Target, a peptidase S26 domain-containing protein from Mesangiospermae: MKQWRIIAKEAIARASIIGKFLCLLHVTDAYVLSSNHVVGPSMLPTLNITGDVVLVEHLSHRLGKLGSGDLVLVRSPLDPKKTLTKRIVAMEGDKVTFSLDPTRSHSSRSLVVPKGHVWIQGDNLYVSRDSRHFGPLPYGLIEGKVFMRVWPPSSFGFLGE

Starting nanobody, numbered sequentially along the chain: QVQLVESGGGLVQAGGSLRLSCAASGFTGSVWRMEWYRQAPGKEREGVALAYTDGHGTRYADSVKGRFTISRDNAKNTVYLQMNSLKPEDTAVYYCNVHIVTNSREYAPYWGQGTQVTVSA

Backbone model:
């Protein structure tokens, strides 16, 4: 039947368009831009404890364009099932002085951030578990740069510089 | 080497105002993060206000929002805390904490010695 061949061709063409669109969305989400829900006290007061939705771009870490002050989404070195949102304090080659207790300087330690690593900390120094606890973070564990909060609407705006 | 000079504390009546100052000197480089903390007798030190110099803005503890304002003078490397509508529960030793990055890219935090603020009923 000529009619069945015409219908089948149109169905295949429409399915192909839908397939191409879904592939574009997947590539965009994986390599360009995604959203993430951030919960917990470690980035207080910058991010809310009850949760914010942020935008994450995936180009800067792949292009080596991250720097001190950037907010990043990282894979937890302690629990690979979890992601963390932290701020880069220092880059490879920088020297950091830190203490596990942020109010006490007598137990301060120093190190130079190794090649291929960054030093990350939460903005809430008292509750954050970060590079002060698990050491410098390998660059390969950085999954993206957090740059904007889109929820809640009262807090909409750019986060990083 | 690095010196923090805190000033502006004292005794004030409830409802009054004080302005704390923290001047940082003795380093080559810049201050990139500044904080005020306070510690009341028998309590743990708590964060009051936070300011970044790199455009990330300012943040306040809920207990002081609308009453306290952190500000800075980057030319003088000085941090201010304007405290208005003071309450007896604001009585504490207030500490300045600055985070410095040197020209040789060394990051370290420094604490001031503290200044007493007493708010009488």
């Amino acid at each position: 039947m000529k009619q069945w061949r015409i219908i089948a061709k149109e169905a295949i063409a429409r399915a192909s368009i839908i397939g191409k669109f879904l592939c574009l969305l997947h590539v965009t989400d994986a390599y360009v831009l995604s959203s993430n829900h951030v919960v917990g006290p470690s980035m207080l007061p910058t991010l809310n404890i009850t949760g914010d939705v942020v935008l994450v771009e995936h180009l800067s870490h792949r292009l080596g364009k991250l720097g001190s002050g950037d907010l990043v989404l990282v894979r937890s070195p302690l629990d690979p099932k979890k992601t963390l949102t932290k701020r880069i304090v220092a880059m490879e080659g920088d020297k950091v002085t830190f203490s596990l207790d942020p109010t006490r300087s007598h137990s301060s330690r120093s190190l130079v951030v190794p090649k291929g690593h960054v030093w990350i900390q939460g903005d809430n120094l008292y509750v954050s578990r970060d590079s002060r606890h698990f050491g410098p973070l390998p660059y390969g564990l950085i999954e993206g740069k957090v740059f904007m909060r889109v929820w809640p609407p009262s807090s909409f705006g750019f986060l990083g510089e | 080497q690095v010196q923090l000079v805190e000033s502006g504390g004292g005794l004030v009546q409830a409802g009054g105002s004080l302005r704390l100052s923290c001047a940082a000197s003795g380093f080559t480089g810049s201050v990139w993060r500044m904080e005020w903390y306070r510690q009341a007798p028998g309590k743990e030190r708590e964060g009051v206000a936070l300011a970044y110099t790199d455009g990330h803005g300012t943040r306040y503890a809920d207990s002081v929002k609308g009453r306290f304002t952190i500000s800075r003078d980057n030319a003088k490397n000085t941090v201010y805390l304007q405290m208005n509508s003071l309450k007896p529960e604001d009585t504490a030793v207030y500490y300045c904490n600055v985070h410095i990055v040197t020209n040789s890219r060394e990051y370290a935090p420094y604490w001031g010695q503290g200044t007493q603020v007493t708010v009488s009923a």

Nothing here was measured: both the structures and the effects on binding came from a structure prediction model.

## Variant 1: Y107F + P109D

Both substitutions fell in the binder's CDR3. Y107 hydrogen-bonded to target S68, packed against V89, A90, D94 and V96, and paired its backbone with K95 and T97, while P109 rested on target T97. Introducing Y107F + P109D gave a large decline in predicted binding. The model could no longer place the binder with confidence. Either the missing hydroxyl or the swap of a rigid proline for a charged residue could have been responsible.

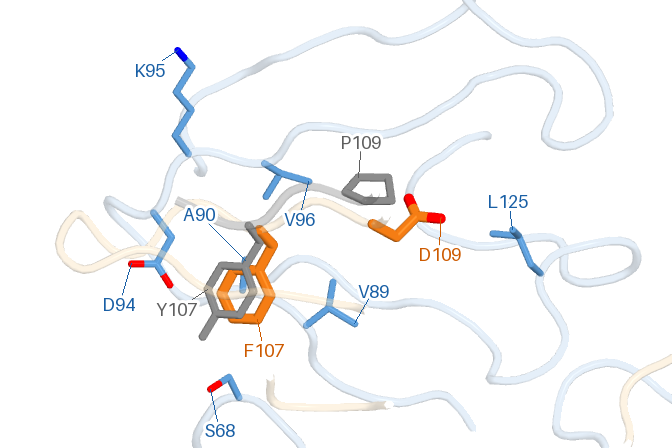
Y107F + P109D near target S68, V89, K95 and V96, with old side chains gray, new ones orange and target residues blue. Each close-up shows one of several predicted models, with close polar atoms joined by dashes; the text goes by what most predictions agree on, which may be fewer bonds.

## Variant 2: R105N + A108G

Binder R105 formed a salt bridge with target D94, a hydrogen bond with S68 and a backbone pairing with K95. A108 only grazed target T97. With R105N + A108G, predicted affinity worsened sharply, and no reliable pose emerged. Asparagine is too short and too neutral to replace an arginine in a salt bridge, and glycine may also have loosened the loop.

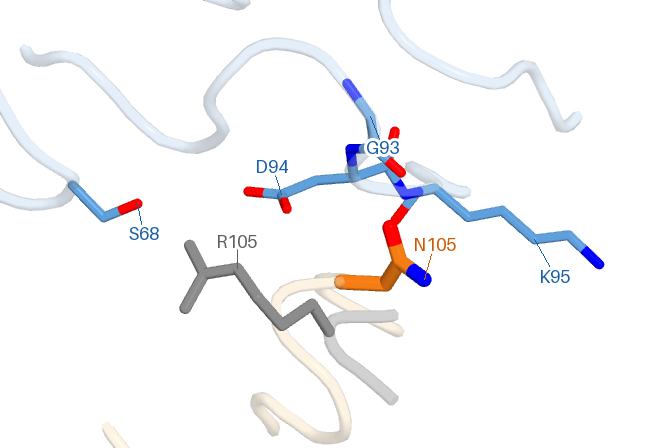
R105N, overlaid on the incumbent's pose, near target S68, D94 and K95.

## Variant 3: T102S

Binder T102, also in CDR3, had no steady contact with the target. Carrying T102S, the binder was predicted to bind less readily. Serine made no lasting contact either, so the contacts did not explain the drop.

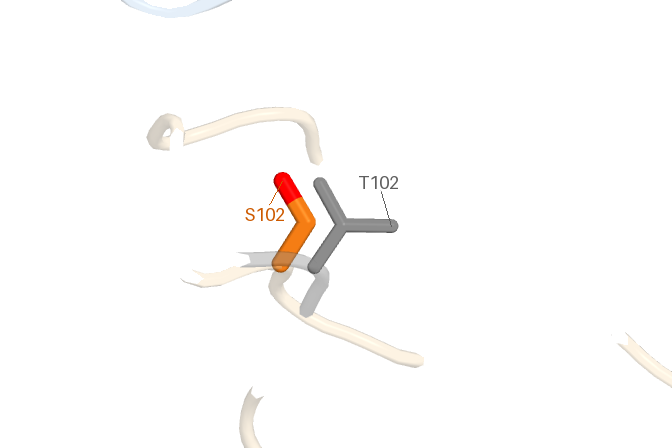
T102S, with no target residue close enough to be drawn.

## Variant 4: E106W

Binder E106 packed against target K95, in the middle of the CDR3 stretch that ran alongside the target's strand. Introducing E106W brought a steep fall in predicted binding and left the pose uncertain. Glutamate is a natural neighbor for lysine, so I suspect that the bulky indole fitted poorly, gave up a helpful negative charge, or both.

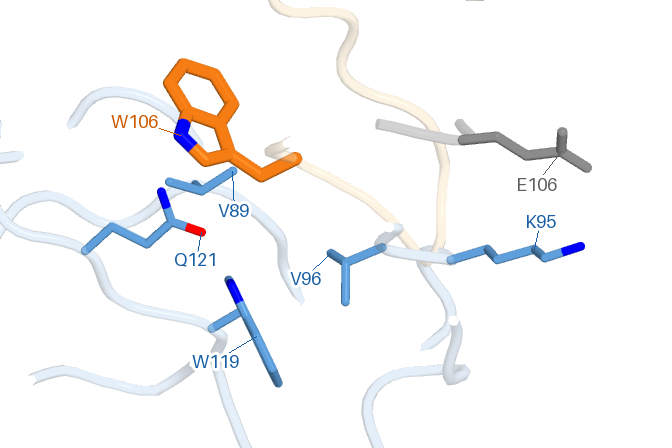
E106W, overlaid on the incumbent's pose, near target V89, K95, V96 and W119.

## Variant 5: R105L + Y107D

Binder R105 supplied the salt bridge to target D94, and Y107 covered target V89, A90 and V96. For R105L + Y107D, modelled affinity was far worse, with no trustworthy placement of the binder. Leucine cannot pair with a carboxylate, and aspartate would bring a charge to a largely nonpolar patch close to D94. Either mismatch might have been enough.

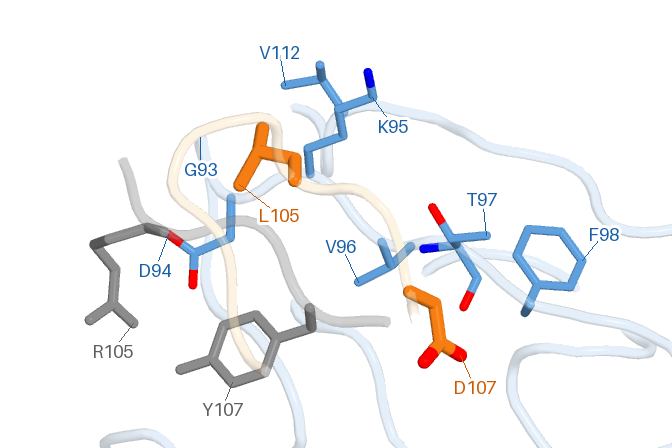
R105L + Y107D, overlaid on the incumbent's pose, near target D94, K95, V96 and T97.

## Variant 6: L50V + P109D

L50, in the binder's CDR2, made no consistent target contact, whereas P109 lay against target T97. With L50V + P109D, the binder was expected to bind much less readily, and the model did not settle on a complex. P109D had now appeared in large losses with different partners, which cast suspicion on it without clearing L50V.

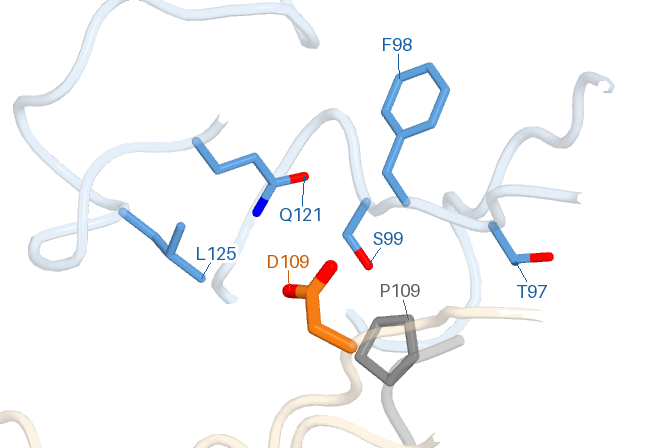
P109D near target T97, F98, S99 and L125.

## Variant 7: Y52T + D54A

In CDR2, binder Y52 packed against target R87 and D123 and hydrogen-bonded to D123. D54 brushed target G69 and E161. Introducing Y52T + D54A gave an improvement in predicted binding, and this variant became the incumbent.

The new side chains did little directly: T52 grazed target P45, and A54 grazed E161. Elsewhere, binder W32 gained packing on S68 and G69, and E35 gained a hydrogen bond to Y126. Binder R45 left target T103, and Y107 lost its contacts with S68 and A90. Removing a large ring may have let the binder resettle, and removing an acid near E161 may have eased repulsion, but the two effects could not be separated.

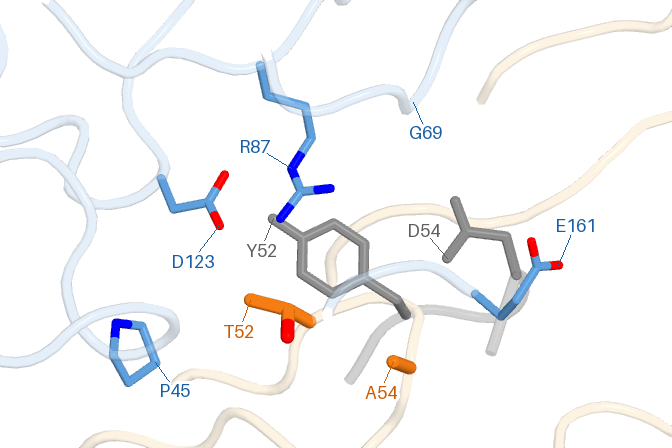
Y52T + D54A near target P45, G69, R87, D123 and E161.

## Variant 8: E106Y + P109D

In the new incumbent, binder E106 still lay on target K95 and P109 on T97. Predicted affinity for E106Y + P109D worsened greatly, and no dependable pose was found. This was consistent with an aromatic ring being a poor replacement for E106, although P109D confounded the comparison.

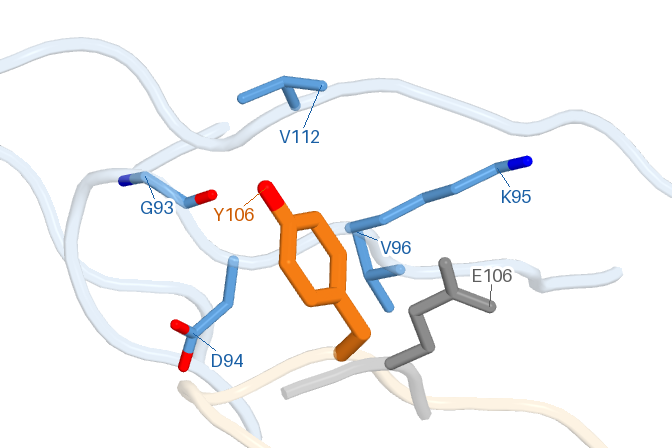
E106Y, overlaid on the incumbent's pose, near target D94, K95 and V96.

## Variant 9: R105F + A108S

Binder R105 retained its salt bridge to target D94 and its backbone bond to K95, and A108 now packed on T97. Given R105F + A108S, the binder was predicted to bind far less readily and had no well-defined position. Phenylalanine offers bulk without charge, so losing the D94 pairing was a plausible cause. The serine's share was unknown.

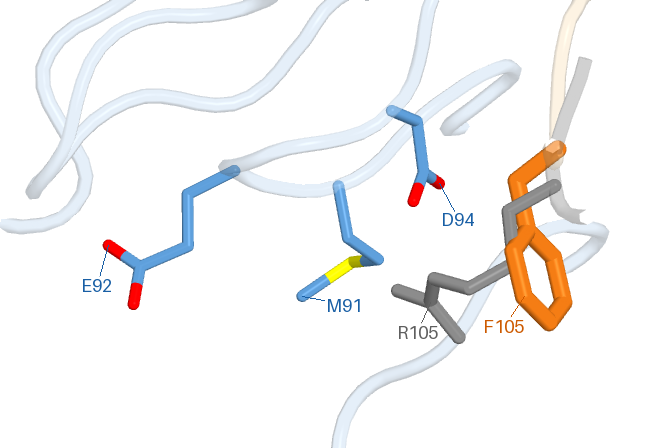
R105F, overlaid on the incumbent's pose, near target M91, E92 and D94.

## Variant 10: P109R

Binder P109 sat against target T97, just past the paired stretch of backbone. Introducing P109R alone produced a large decline in computed binding, and confidence in the pose was lost. With both an acid and a base faring badly here, the sign of the charge was probably not the issue. More likely, proline's compact ring suited T97 and held CDR3 in shape.

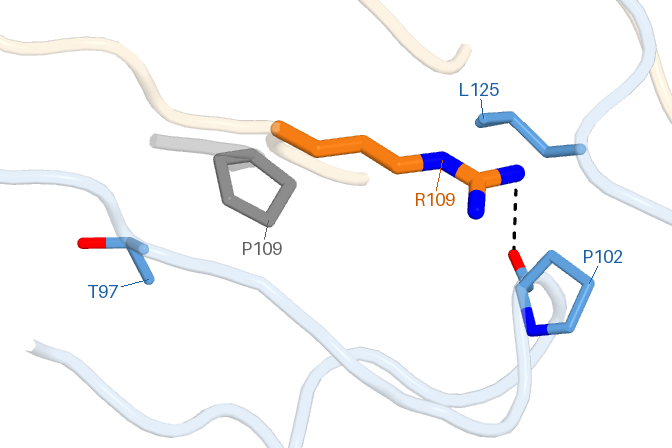
P109R near target T97, P102 and L125.

## Variant 11: R105G + P109L

Binder R105 and P109 flanked the strand contact, at target D94 and T97 respectively. With R105G + P109L, expected affinity fell heavily, and the model gave no convincing complex. Glycine removed the charged side chain, while leucine kept nonpolar character without proline's backbone restraint. Both could have made it harder for the loop to line up with the target.

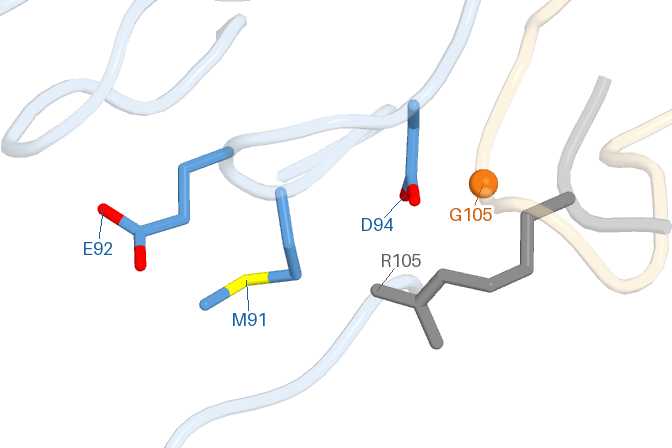
R105G, overlaid on the incumbent's pose, near target M91, E92 and D94.

## Variant 12: R105D

Binder R105 packed against target D94 and balanced its charge. Carrying only R105D, the binder was predicted to bind much less readily, again without a reliable pose. This isolated position 105 as sensitive. Aspartate would face target D94 and nearby E92 with a like charge, but the neutral replacements had also been in poor variants, so the missing positive side chain was the likelier common cause.

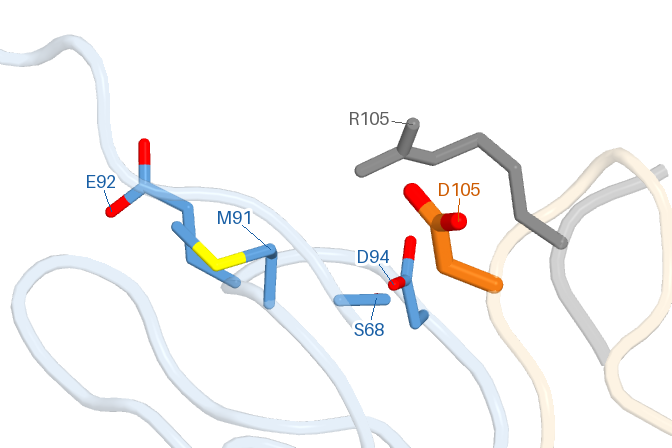
R105D, overlaid on the incumbent's pose, near target S68, E92 and D94.

## Variant 13: T52I + T102S

Binder T52 made only glancing contact with target P45, and T102 had no steady partner. Introducing T52I + T102S gave better predicted binding, and both substitutions went into the incumbent.

I52 packed on target P45 and D123, and S102 hydrogen-bonded to S68. Binder W32 moved from S68 and G69 to R87 and D123, V101 picked up S68, and A108 lost its packing on T97. Isoleucine plausibly filled the space beside P45 better than threonine, without tyrosine's bulk. T102S alone had been unfavorable in the starting design, so either its effect depended on the altered CDR2 or T52I outweighed its cost.

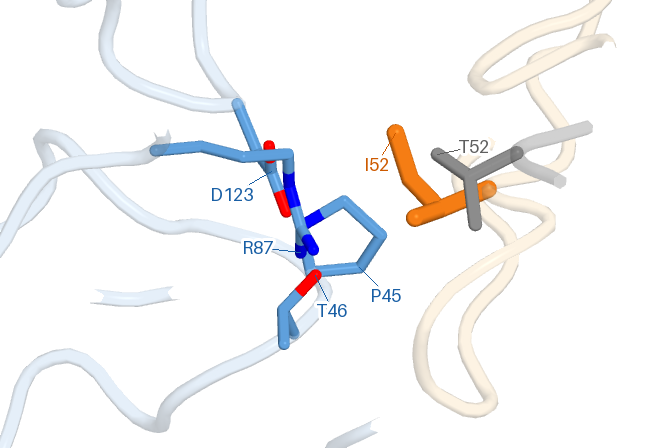
T52I near target P45, T46, R87 and D123.

## Variant 14: A54S

Binder A54 lightly touched target R87, L159 and E161. With A54S, predicted affinity was about maintained, and the incumbent stayed. Serine formed a hydrogen bond to the backbone of target L159. Such a bond may only repay the cost of pulling water away from the two polar groups, which would explain the lack of a net gain.

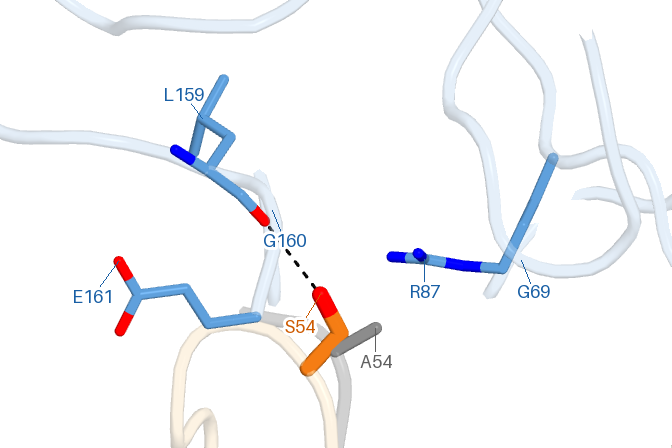
A54S near target R87, L159, G160 and E161.

## Variant 15: Y107F

By this point binder Y107 packed on target V89, V96 and Q121, hydrogen-bonded to Q121, and kept its backbone pairing with K95 and T97. With Y107F alone, the binder was predicted to bind far less readily.

F107 kept the backbone bonds and the V89 contact but lost V96 and Q121, and binder V101 also came off V89. Since only a hydroxyl had been removed, its hydrogen bond probably helped to seat the ring and the surrounding loop. Backbone pairing by itself was apparently not enough.

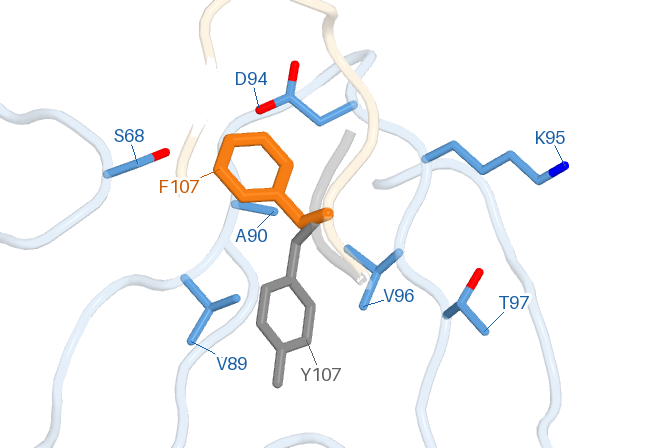
Y107F near target V89, K95, V96 and T97.

## Variant 16: R105N + P109H

Binder R105 now hydrogen-bonded to the backbone of target E92 as well as engaging D94 and K95, and P109 remained on T97. Introducing R105N + P109H led to a large drop in modelled binding and an unresolved pose. Neither position could be singled out, but the CDR2 changes had evidently not made the pair dispensable.

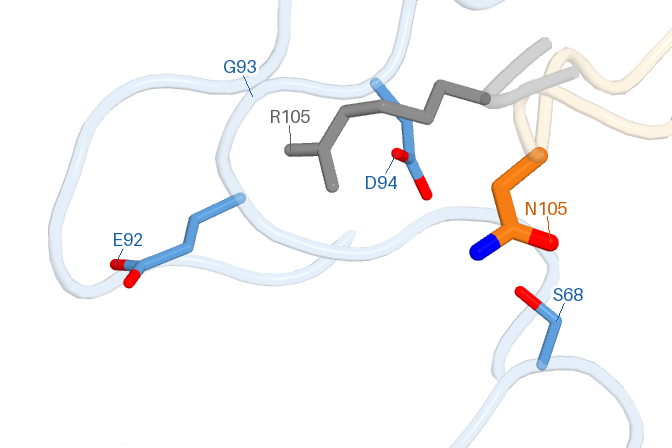
R105N near target S68, E92, G93 and D94.

## Variant 17: A54M

Binder A54 was still only skimming target R87, L159 and E161. With A54M, predicted affinity improved, and this variant replaced the incumbent. M54 packed against target G69 and R87. Methionine's long, flexible, nonpolar side chain could probably reach a surface that alanine and serine were too short to cover, without the charge of the original aspartate.

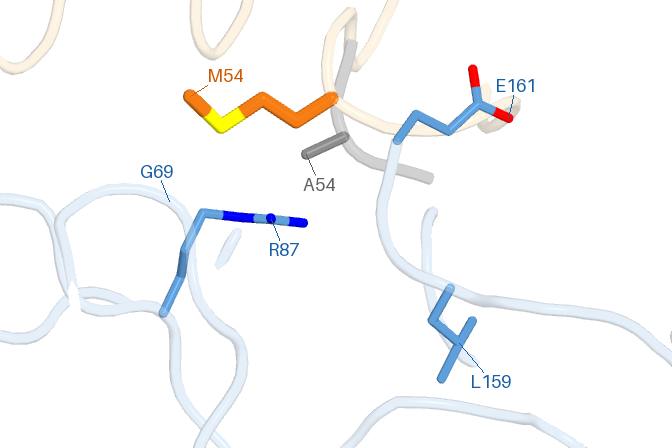
A54M near target G69, R87, L159 and E161.

## What this target wants

The best design was variant 17, which differed from the start by Y52I + D54M + T102S. It had a confidently modelled interface and far better predicted binding than the starting nanobody.

Final sequence: QVQLVESGGGLVQAGGSLRLSCAASGFTGSVWRMEWYRQAPGKEREGVALAITMGHGTRYADSVKGRFTISRDNAKNTVYLQMNSLKPEDTAVYYCNVHIVSNSREYAPYWGQGTQVTVSA

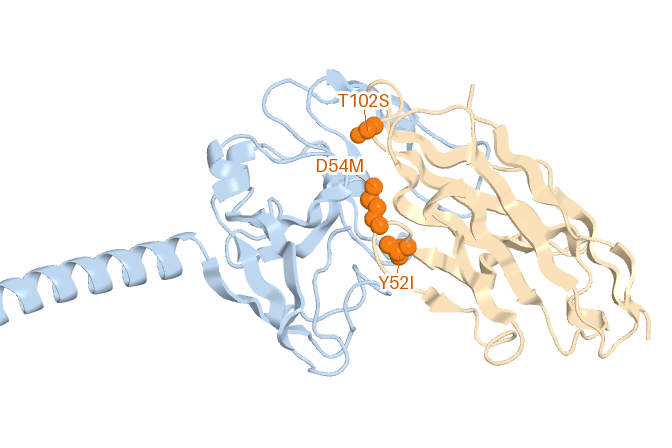
The final complex, with the target pale blue, the binder pale orange and the side chains that differ from the start as orange spheres.

The predictions favored keeping CDR3 paired with the target strand at K95 and T97. That meant arginine at binder position 105 for target D94, glutamate at 106 beside K95, tyrosine with its hydroxyl at 107 for V89, V96 and Q121, and proline at 109 against T97. Each position suffered a large predicted loss from a single substitution. The changes to avoid were an acid at 105 (and probably any loss of its positive charge), an aromatic at 106, removal of the hydroxyl at 107 and replacement of the proline.

The room for improvement lay mainly in CDR2, where the predictions favored medium-sized nonpolar side chains: isoleucine at 52 against target P45 and D123, and methionine at 54 against G69 and R87. Only the methionine's benefit was isolated, and a small polar residue at 54 added nothing. Binder S102 reached target S68, but its value on its own remained doubtful.

The rest of the modelled interface included binder W32 and R33 around target D123 and L125, E35 and Y37 on Y126, H56 on E161, and W111 on T103 and S105. These were never varied, so the predictions supported keeping them only as part of the best design.